Researcher: The binder covers a patch on a thioredoxin domain-containing protein from Paenibacillus, formed by two helical stretches and a loop. It is a 75-residue minibinder.

Target sequence: MHYNLNEFRSNQPYPLNLLGLPTEAQQYRIVCAVSLNCGHCLQLLPQFKPLGSNFNFEFVLVTDGTEEENKSIKEQLGFSFHMISFAHQNFSDIGISFTPQAYLIDLQGNVVQNKEIRQVDDLKNFWLKGSEMIDDVGSIS

Starting binder: MSKLTKFKRRMLPRVRNIYLRATAGGNFDRLEREFEAKYDAAERLVDNSDDFEEFLAAIAELLDIVDEIRRRRRR

Computed backbone of the complex, before any changes:
Amino acid sequence: MHYNLNEFRSNQPYPLNLLGLPTEAQQYRIVCAVSLNCGHCLQLLPQFKPLGSNFNFEFVLVTDGTEEENKSIKEQLGFSFHMISFAHQNFSDIGISFTPQAYLIDLQGNVVQNKEIRQVDDLKNFWLKGSEMIDDVGSIS
Amino acid sequence: MSKLTKFKRRMLPRVRNIYLRATAGGNFDRLEREFEAKYDAAERLVDNSDDFEEFLAAIAELLDIVDEIRRRRRR
């Protein structure tokens, strides 16, 4: 029986180098992958705009569109976060087995959790969990 | 041709190819009629609208029909 062997589990290093991102960061990062051939992904895309104004984490969007397609989407929807093209790379190499899917990544570049994203609130729940990890150093909340 | 129109003209044939693969060797009557009608509507948005979110919603509807075809194929 084979399972999602390509997924990265909690406390594993995430392959941030494949995204052109540094391993260590000053904020938790959420890496979300969407497919331009996925209807649910396209319905969610416009709803991602507020995530670029979040001060608690860095949001990164990976798509299977080309750089030119990503640029058009970013311009038309007014995104302020980085978009990364995986048109010529495999989503499986970054632990994406379905879309939309997201990884929460800590300050050291390790996976905290991954999650199927069915609505934008699922990403906000990631943010709340990351915030709780920072607060959990000496508090009950 | 604008960058937006170029994007739309690339996306529609890709969606149609996905649909053709999903229906190959099968018969999905109502879903096929629904897809073709919505595809014609989306095609009109390419040159007649600058509302990108409207275009994305139209494409998403087409892909939702494809997903329903795929679900029925697995039954």

How do they fit together?

Modeller: All structures and binding changes here are computed predictions, not measurements. On the binder's first helix, F7 rests against target E69, S72 and I73, while M11 meets target L36 and L42. Its third helix runs from F52, beside target I73, Q76 and L77, to L63, over the target's N37, C38 and G39.

Researcher: Each trial edits the best design so far, initially the starting binder. Does L4Y+M11I help or harm binding?

Modeller: It is predicted to harm it badly. Both positions are on the first helix, where L4 touches target Q76 and M11 reaches target L36 and L42. The variant cannot be placed reliably on the target, so its contacts are unknown. Tyrosine adds bulk and isoleucine branches near the backbone; either could spoil the fit.

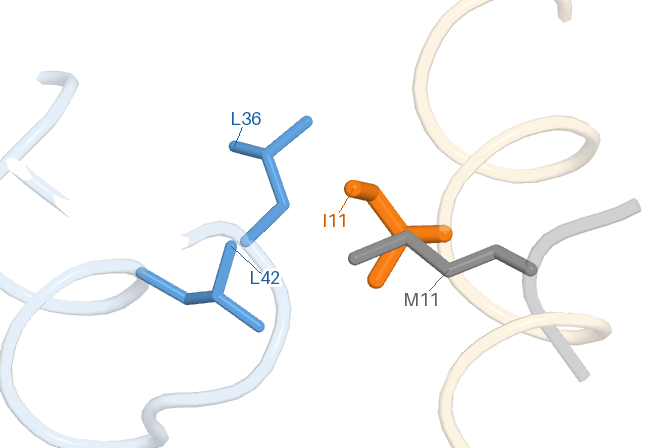
M11I near target L36 and L42, with the old side chain in gray, the new one in orange and target residues in blue. Here and below, any dashes link polar atoms that lie close in one sampled model; some don't hold up in repeat predictions, and the text doesn't count them.

Researcher: Give a verdict on L63N: tighter, looser or the same?

Modeller: Looser, by prediction. Leucine covers target N37, C38 and G39, whereas the smaller, polar asparagine reaches only N37. Binder R14 gains contact with target L36, but binder E53 leaves target L77 and binder D64 loses its hydrogen bond to target Q43. Reduced coverage may be the cost here.

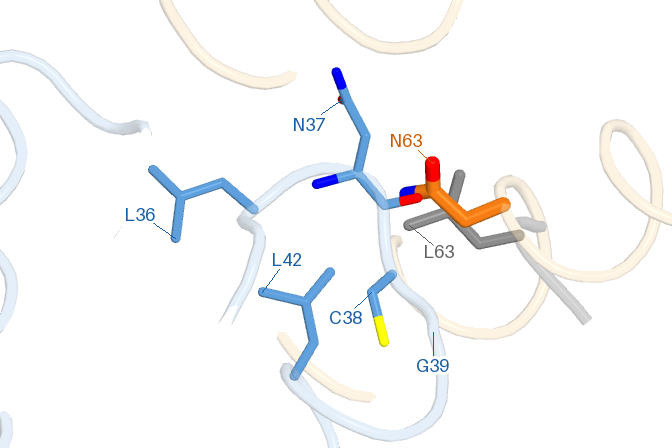
L63N beside target N37, C38 and G39.

Researcher: Is K3S+R10F a gain or a loss?

Modeller: Seemingly a large loss in predicted binding. Serine removes the positive charge near target K71 and hydrogen-bonds to target S72 and E75. Phenylalanine lies against target E68 and E69 but cannot keep R10's salt bridge to E69. Binder M11 also loses target L42, and binder L63 loses target C38. An oily ring probably suits these acids poorly, though neither edit is isolated.

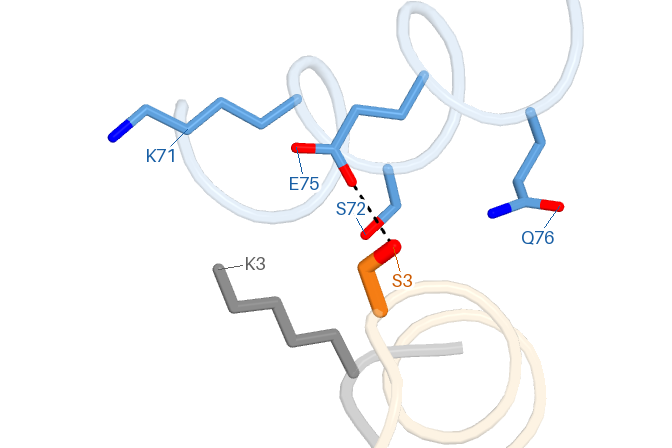
K3S with target K71, S72, E75 and Q76.

Researcher: How does F52V+L63Y affect the thermodynamic favourability of binding?

Modeller: It goes down sharply in the prediction. On the third helix, F52 spans target I73, Q76 and L77, but valine retains only L77. Tyrosine at 63 trades target C38 for L42. Shrinking one hydrophobic contact while enlarging another may unsettle the helix at both ends of its footprint.

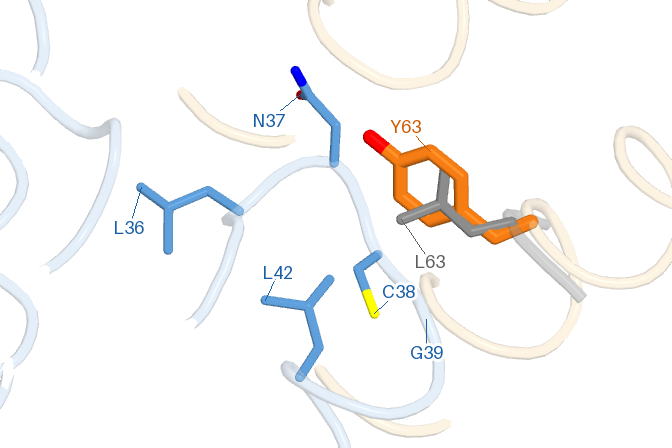
L63Y among target N37, C38, G39 and L42.

Researcher: K3Q+R14H: good idea or bad idea?

Modeller: Bad idea on the prediction; binding drops steeply. Glutamine removes the charge beside target K71 but only grazes target E68 and S72. Histidine exchanges R14's salt bridge with target E69 for a hydrogen bond to target N37, and binder M11 loses target L42. Giving up two positive charges near an acidic surface is a plausible cause.

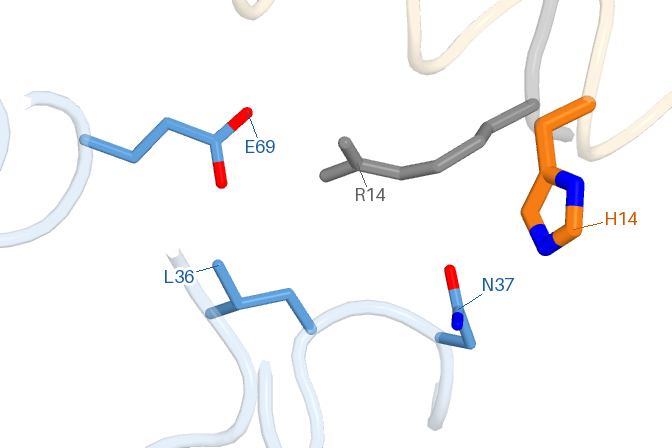
R14H near target L36, N37 and E69.

Researcher: I need something at least as good as the best design so far. Does A60V clear that bar?

Modeller: No, its predicted binding falls far short. Alanine on the third helix sits against target G39 and Q43. Valine adds target L42, yet binder F52, E53 and L63 lose target I73, L77 and C38 respectively. Glycine lets a partner come very close, so a branched side chain probably wedges the helix away.

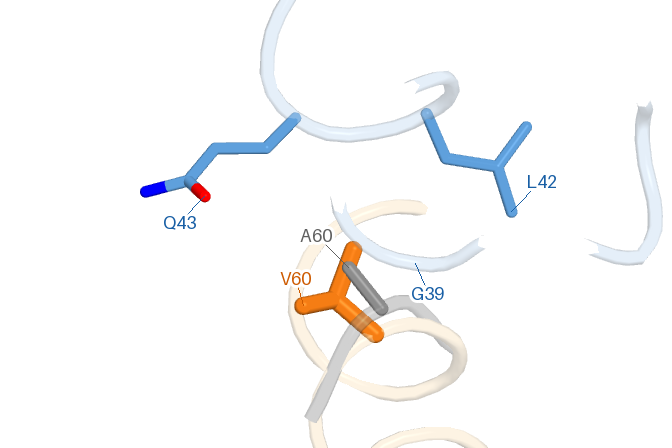
A60V facing target G39, L42 and Q43.

Researcher: Does K3R help or harm?

Modeller: It helps predicted binding, and becomes the best design so far. Lysine sits near the like charge of target K71. Arginine does too, but it also forms salt bridges with target E68 and E75 and lies along K71, S72 and E75. Its broad charged tip seems to suit the flanking acids, outweighing the loss of binder D64's hydrogen bond to target Q43.

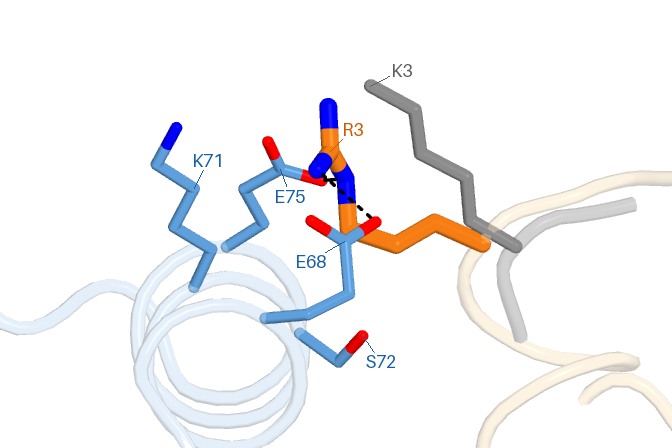
K3R with target E68, K71, S72 and E75.

Researcher: Tighter, looser or the same for L4A+M11R?

Modeller: Tighter, as modelled, so both edits join K3R in the best design so far. Alanine still touches target Q76. Arginine gives up methionine's contact with target L42 but keeps L36, hydrogen-bonds to target N37 and takes over the salt bridge to target E69 from binder R14. Binder L56 also gains target L77. Arginine's oily stem and charged tip appear to match this mixed surface, but the credit belongs to the pair.

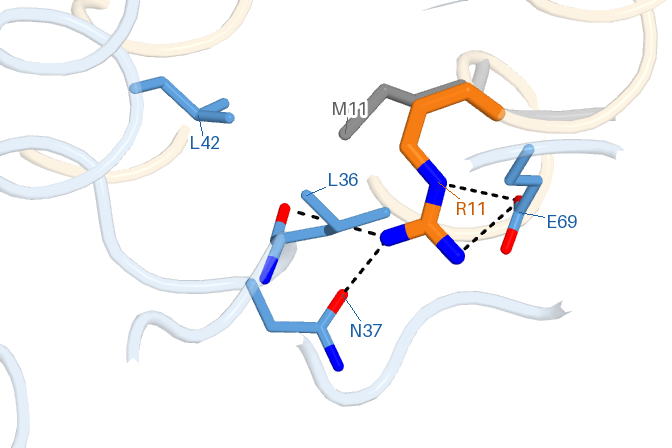
M11R among target L36, N37, L42 and E69.

Researcher: Would you call F7M+L63R a gain or a loss?

Modeller: A large predicted loss. Methionine keeps F7's contacts with target E69 and I73 but drops S72. Arginine at 63 hydrogen-bonds to the backbone of target N37 and touches G39, while losing C38. The binder shifts on the target, and its I18 leaves N37. Two compact hydrophobic groups become flexible chains, which may hold it less firmly.

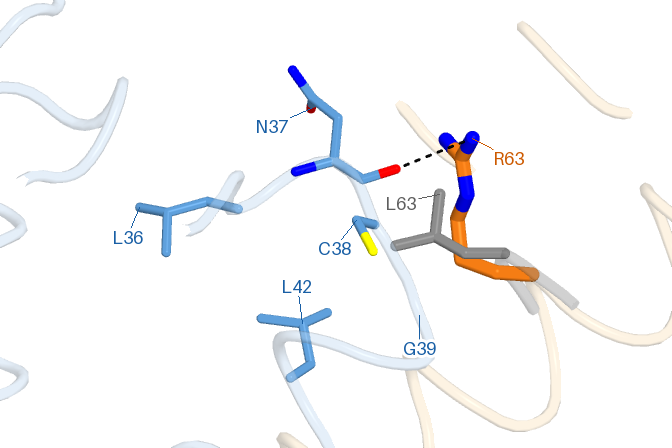
L63R beside target N37, C38 and G39.

Researcher: What does I59L+L63N do to the favourability of binding?

Modeller: It is essentially unaffected in the prediction, and neither edit is kept. Leucine at 59 meets target L42 just as isoleucine does, and binder A60 now touches L42 too. Asparagine again holds only target N37. L63N alone fares worse on the starting binder, so I59L may compensate, but the edits carried forward since then could also be responsible.

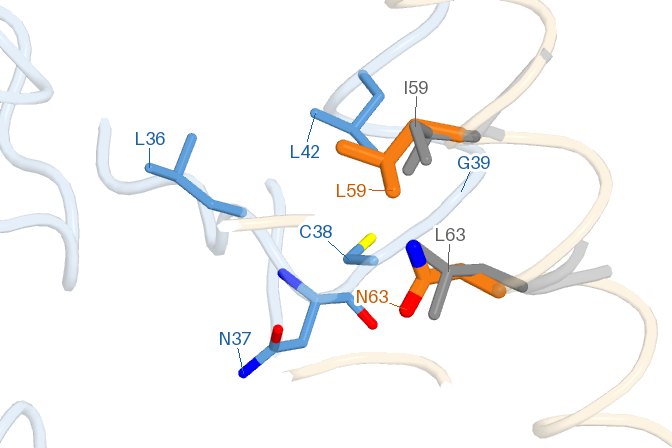
L63N and I59L near target N37, C38, G39 and L42.

Researcher: Is F52L a good idea or a bad one?

Modeller: A bad one, with binding expected to drop. Leucine touches the same target residues, I73, Q76 and L77, but binder L56 loses L77 and binder R3 loses its salt bridge to target E68. The aromatic ring probably fills this site better, which also fits the poor result of the pair containing F52V.

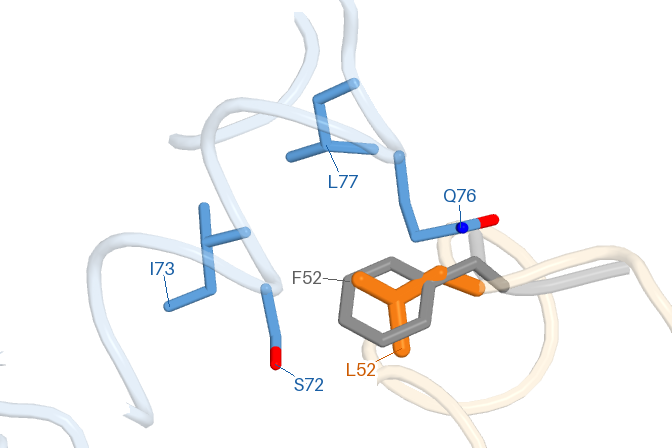
F52L against target I73, Q76 and L77.

Researcher: Does L56F at least match the best design so far?

Modeller: No, it is predicted to fall short. Leucine, on the third helix, touches target L77, while phenylalanine extends to target L42, L45 and I73 as well. Binder F52 also gains target S72. This looks like a good hydrophobic match, so the contacts do not explain the decline.

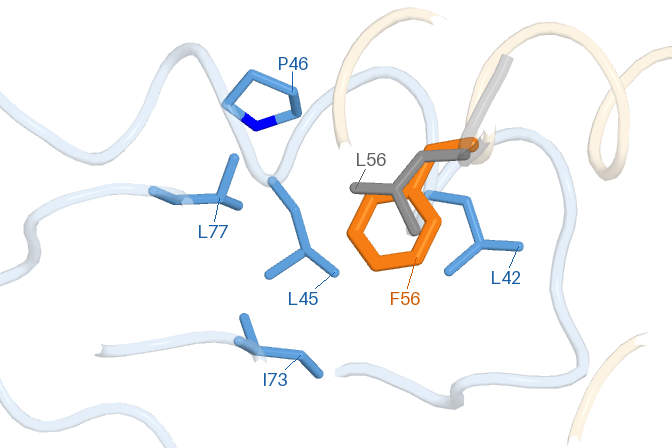
L56F among target L42, L45, I73 and L77.

Researcher: Does R9S+D64N help or harm?

Modeller: Neither, really; predicted binding holds steady and the edits are set aside. Position 9 has no consistent target contact with either residue, and both aspartate and asparagine at 64 only brush target G39, H40 and Q43. The salt bridge to target E68 passes from binder R3 to R10. Both edited positions seem peripheral.

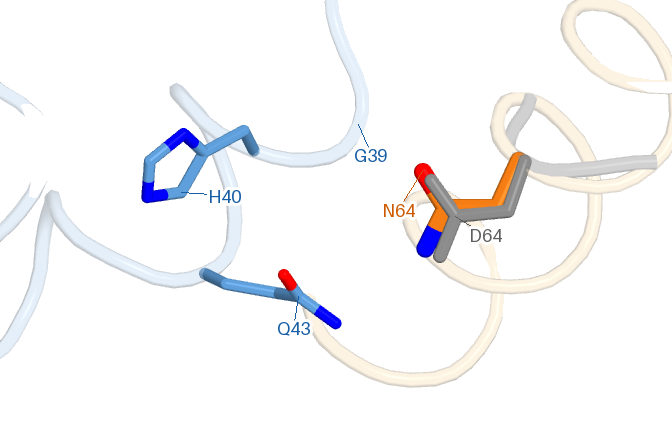
D64N near target G39, H40 and Q43.

Researcher: What is the verdict on A60P?

Modeller: Much looser, by prediction. Proline keeps alanine's contacts with target G39 and Q43, but binder L63 comes away from target N37, C38 and G39 altogether. New salt bridges from binder K6 and R10 to target E68 and E69 do not make up for it. Proline lacks the backbone hydrogen a helix needs, so it probably distorts the turn carrying L63.

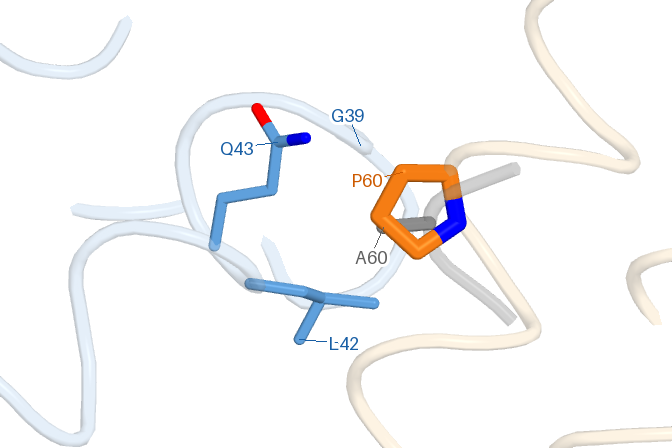
A60P facing target G39 and Q43.

Researcher: Is L63K a gain or a loss?

Modeller: A large loss in computed binding. Lysine keeps target N37 and G39 but exchanges C38 for L42. Binder I18 loses target N37, although binder R10 gains a salt bridge to target E69. The lysine has no acidic partner, so placing its charge against this loop is probably costly. Every replacement tried at 63 also loses C38, though that alone does not predict the outcome.

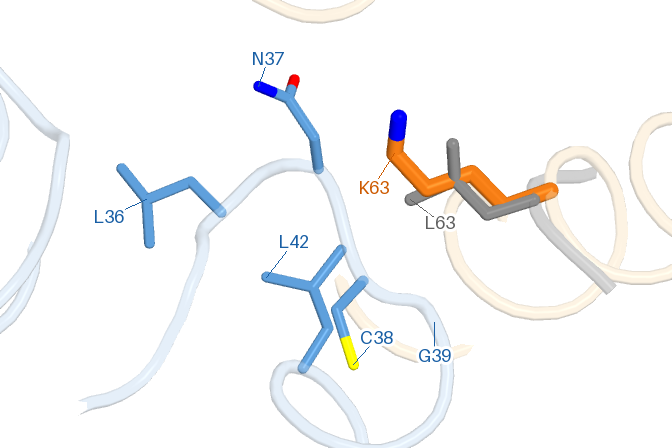
L63K among target N37, C38, G39 and L42.

Researcher: How does the favourability of binding respond to A4H+L56M?

Modeller: It is predicted to go down. Histidine touches target Q76, as alanine does. Methionine leaves target L77 and only skims target L42 and L45, while binder R14 regains its salt bridge to target E69. The lost hydrophobic contact is a possible cause, but the larger residue at 4 may contribute.

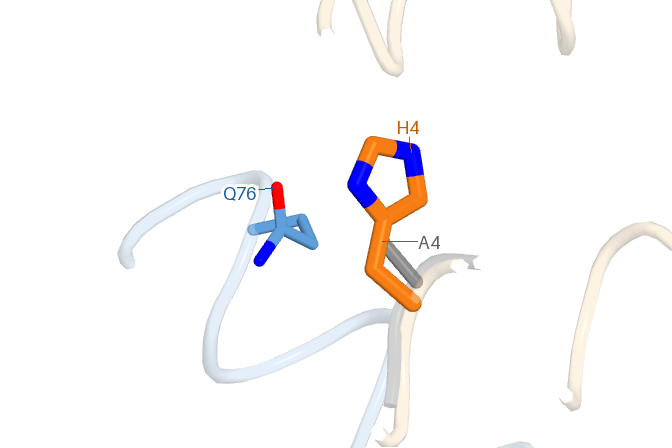
A4H beside target Q76.

Researcher: I59H: good idea or bad?

Modeller: Bad, in that modelled binding drops. Histidine still meets target L42, and binder L63 gains contact with it too. A polar ring is probably a poorer partner for that leucine than an aliphatic side chain, consistent with I59L being tolerated in its pair.

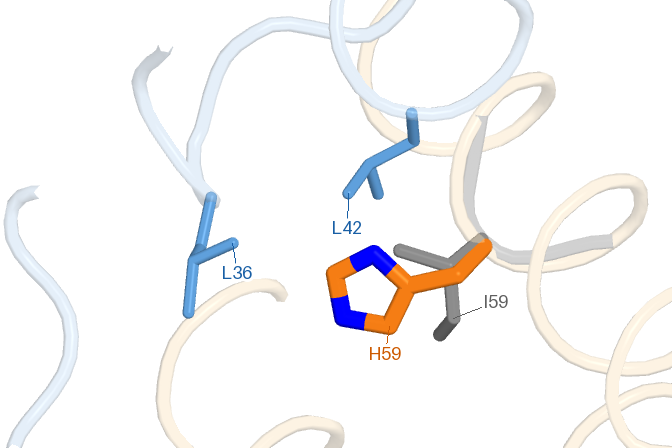
I59H near target L36 and L42.

Researcher: Does R11L+R14Q clear the bar set by the best design so far?

Modeller: No, the prediction puts it far below. Leucine loses R11's hydrogen bond to target N37 and salt bridge to target E69, and only grazes L36 and N37. Position 14 is marginal before and after. Binder R10 picks up E69 and binder F7 gains L36, without rescuing the design. The contacts point towards position 11, although both edits remove a positive charge.

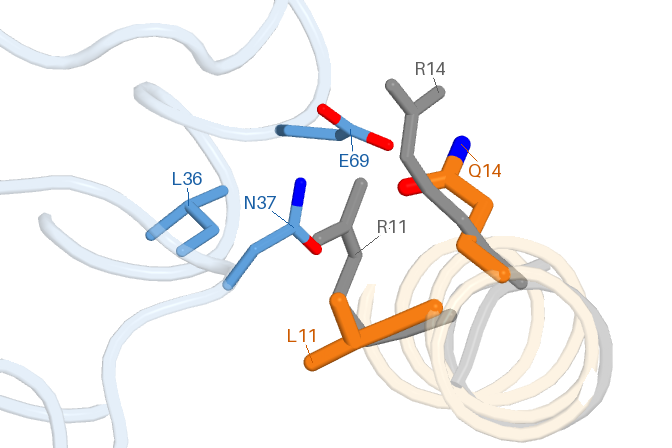
R11L and R14Q near target L36, N37 and E69.

Researcher: Which design comes out best overall?

Modeller: The one carrying K3R+L4A+M11R. It has a confidently predicted interface and is expected to bind better than the starting binder.

Final binder: MSRATKFKRRRLPRVRNIYLRATAGGNFDRLEREFEAKYDAAERLVDNSDDFEEFLAAIAELLDIVDEIRRRRRR

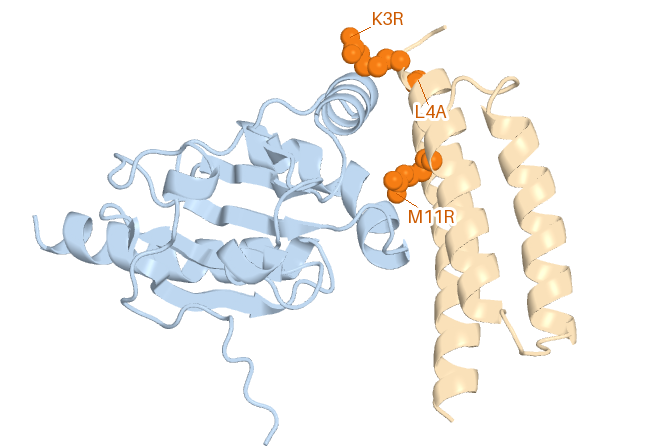
The whole final complex, with the target in pale blue, the binder in pale orange and the side chains that differ from the start as orange spheres.

Researcher: So what does this target want from a binder?

Modeller: On the binder's first helix, the predictions favor arginine at 3, reaching target E68 and E75. They also favor arginine at 11, spanning target L36, N37 and E69, together with alanine at 4 beside target Q76. F7 lies across target E69, S72 and I73 and is worth retaining, though it is never changed alone.

On the third helix, they favor hydrophobic side chains of the appropriate size: phenylalanine at 52 against target I73, Q76 and L77, leucine at 56 by L77, isoleucine or perhaps leucine at 59 against L42, alanine at 60 over G39, and leucine at 63 across N37, C38 and G39. Binder positions 9 and 64 appear more forgiving.

They argue against branching or proline at 60, positive charge at 63, a polar ring at 59 and a smaller residue at 52. Paired edits also caution against stripping positive charge from the face that meets the target's glutamates. Extra contacts alone are no guide, since L56F and A60V each touch more of the target locally and are predicted to bind less well.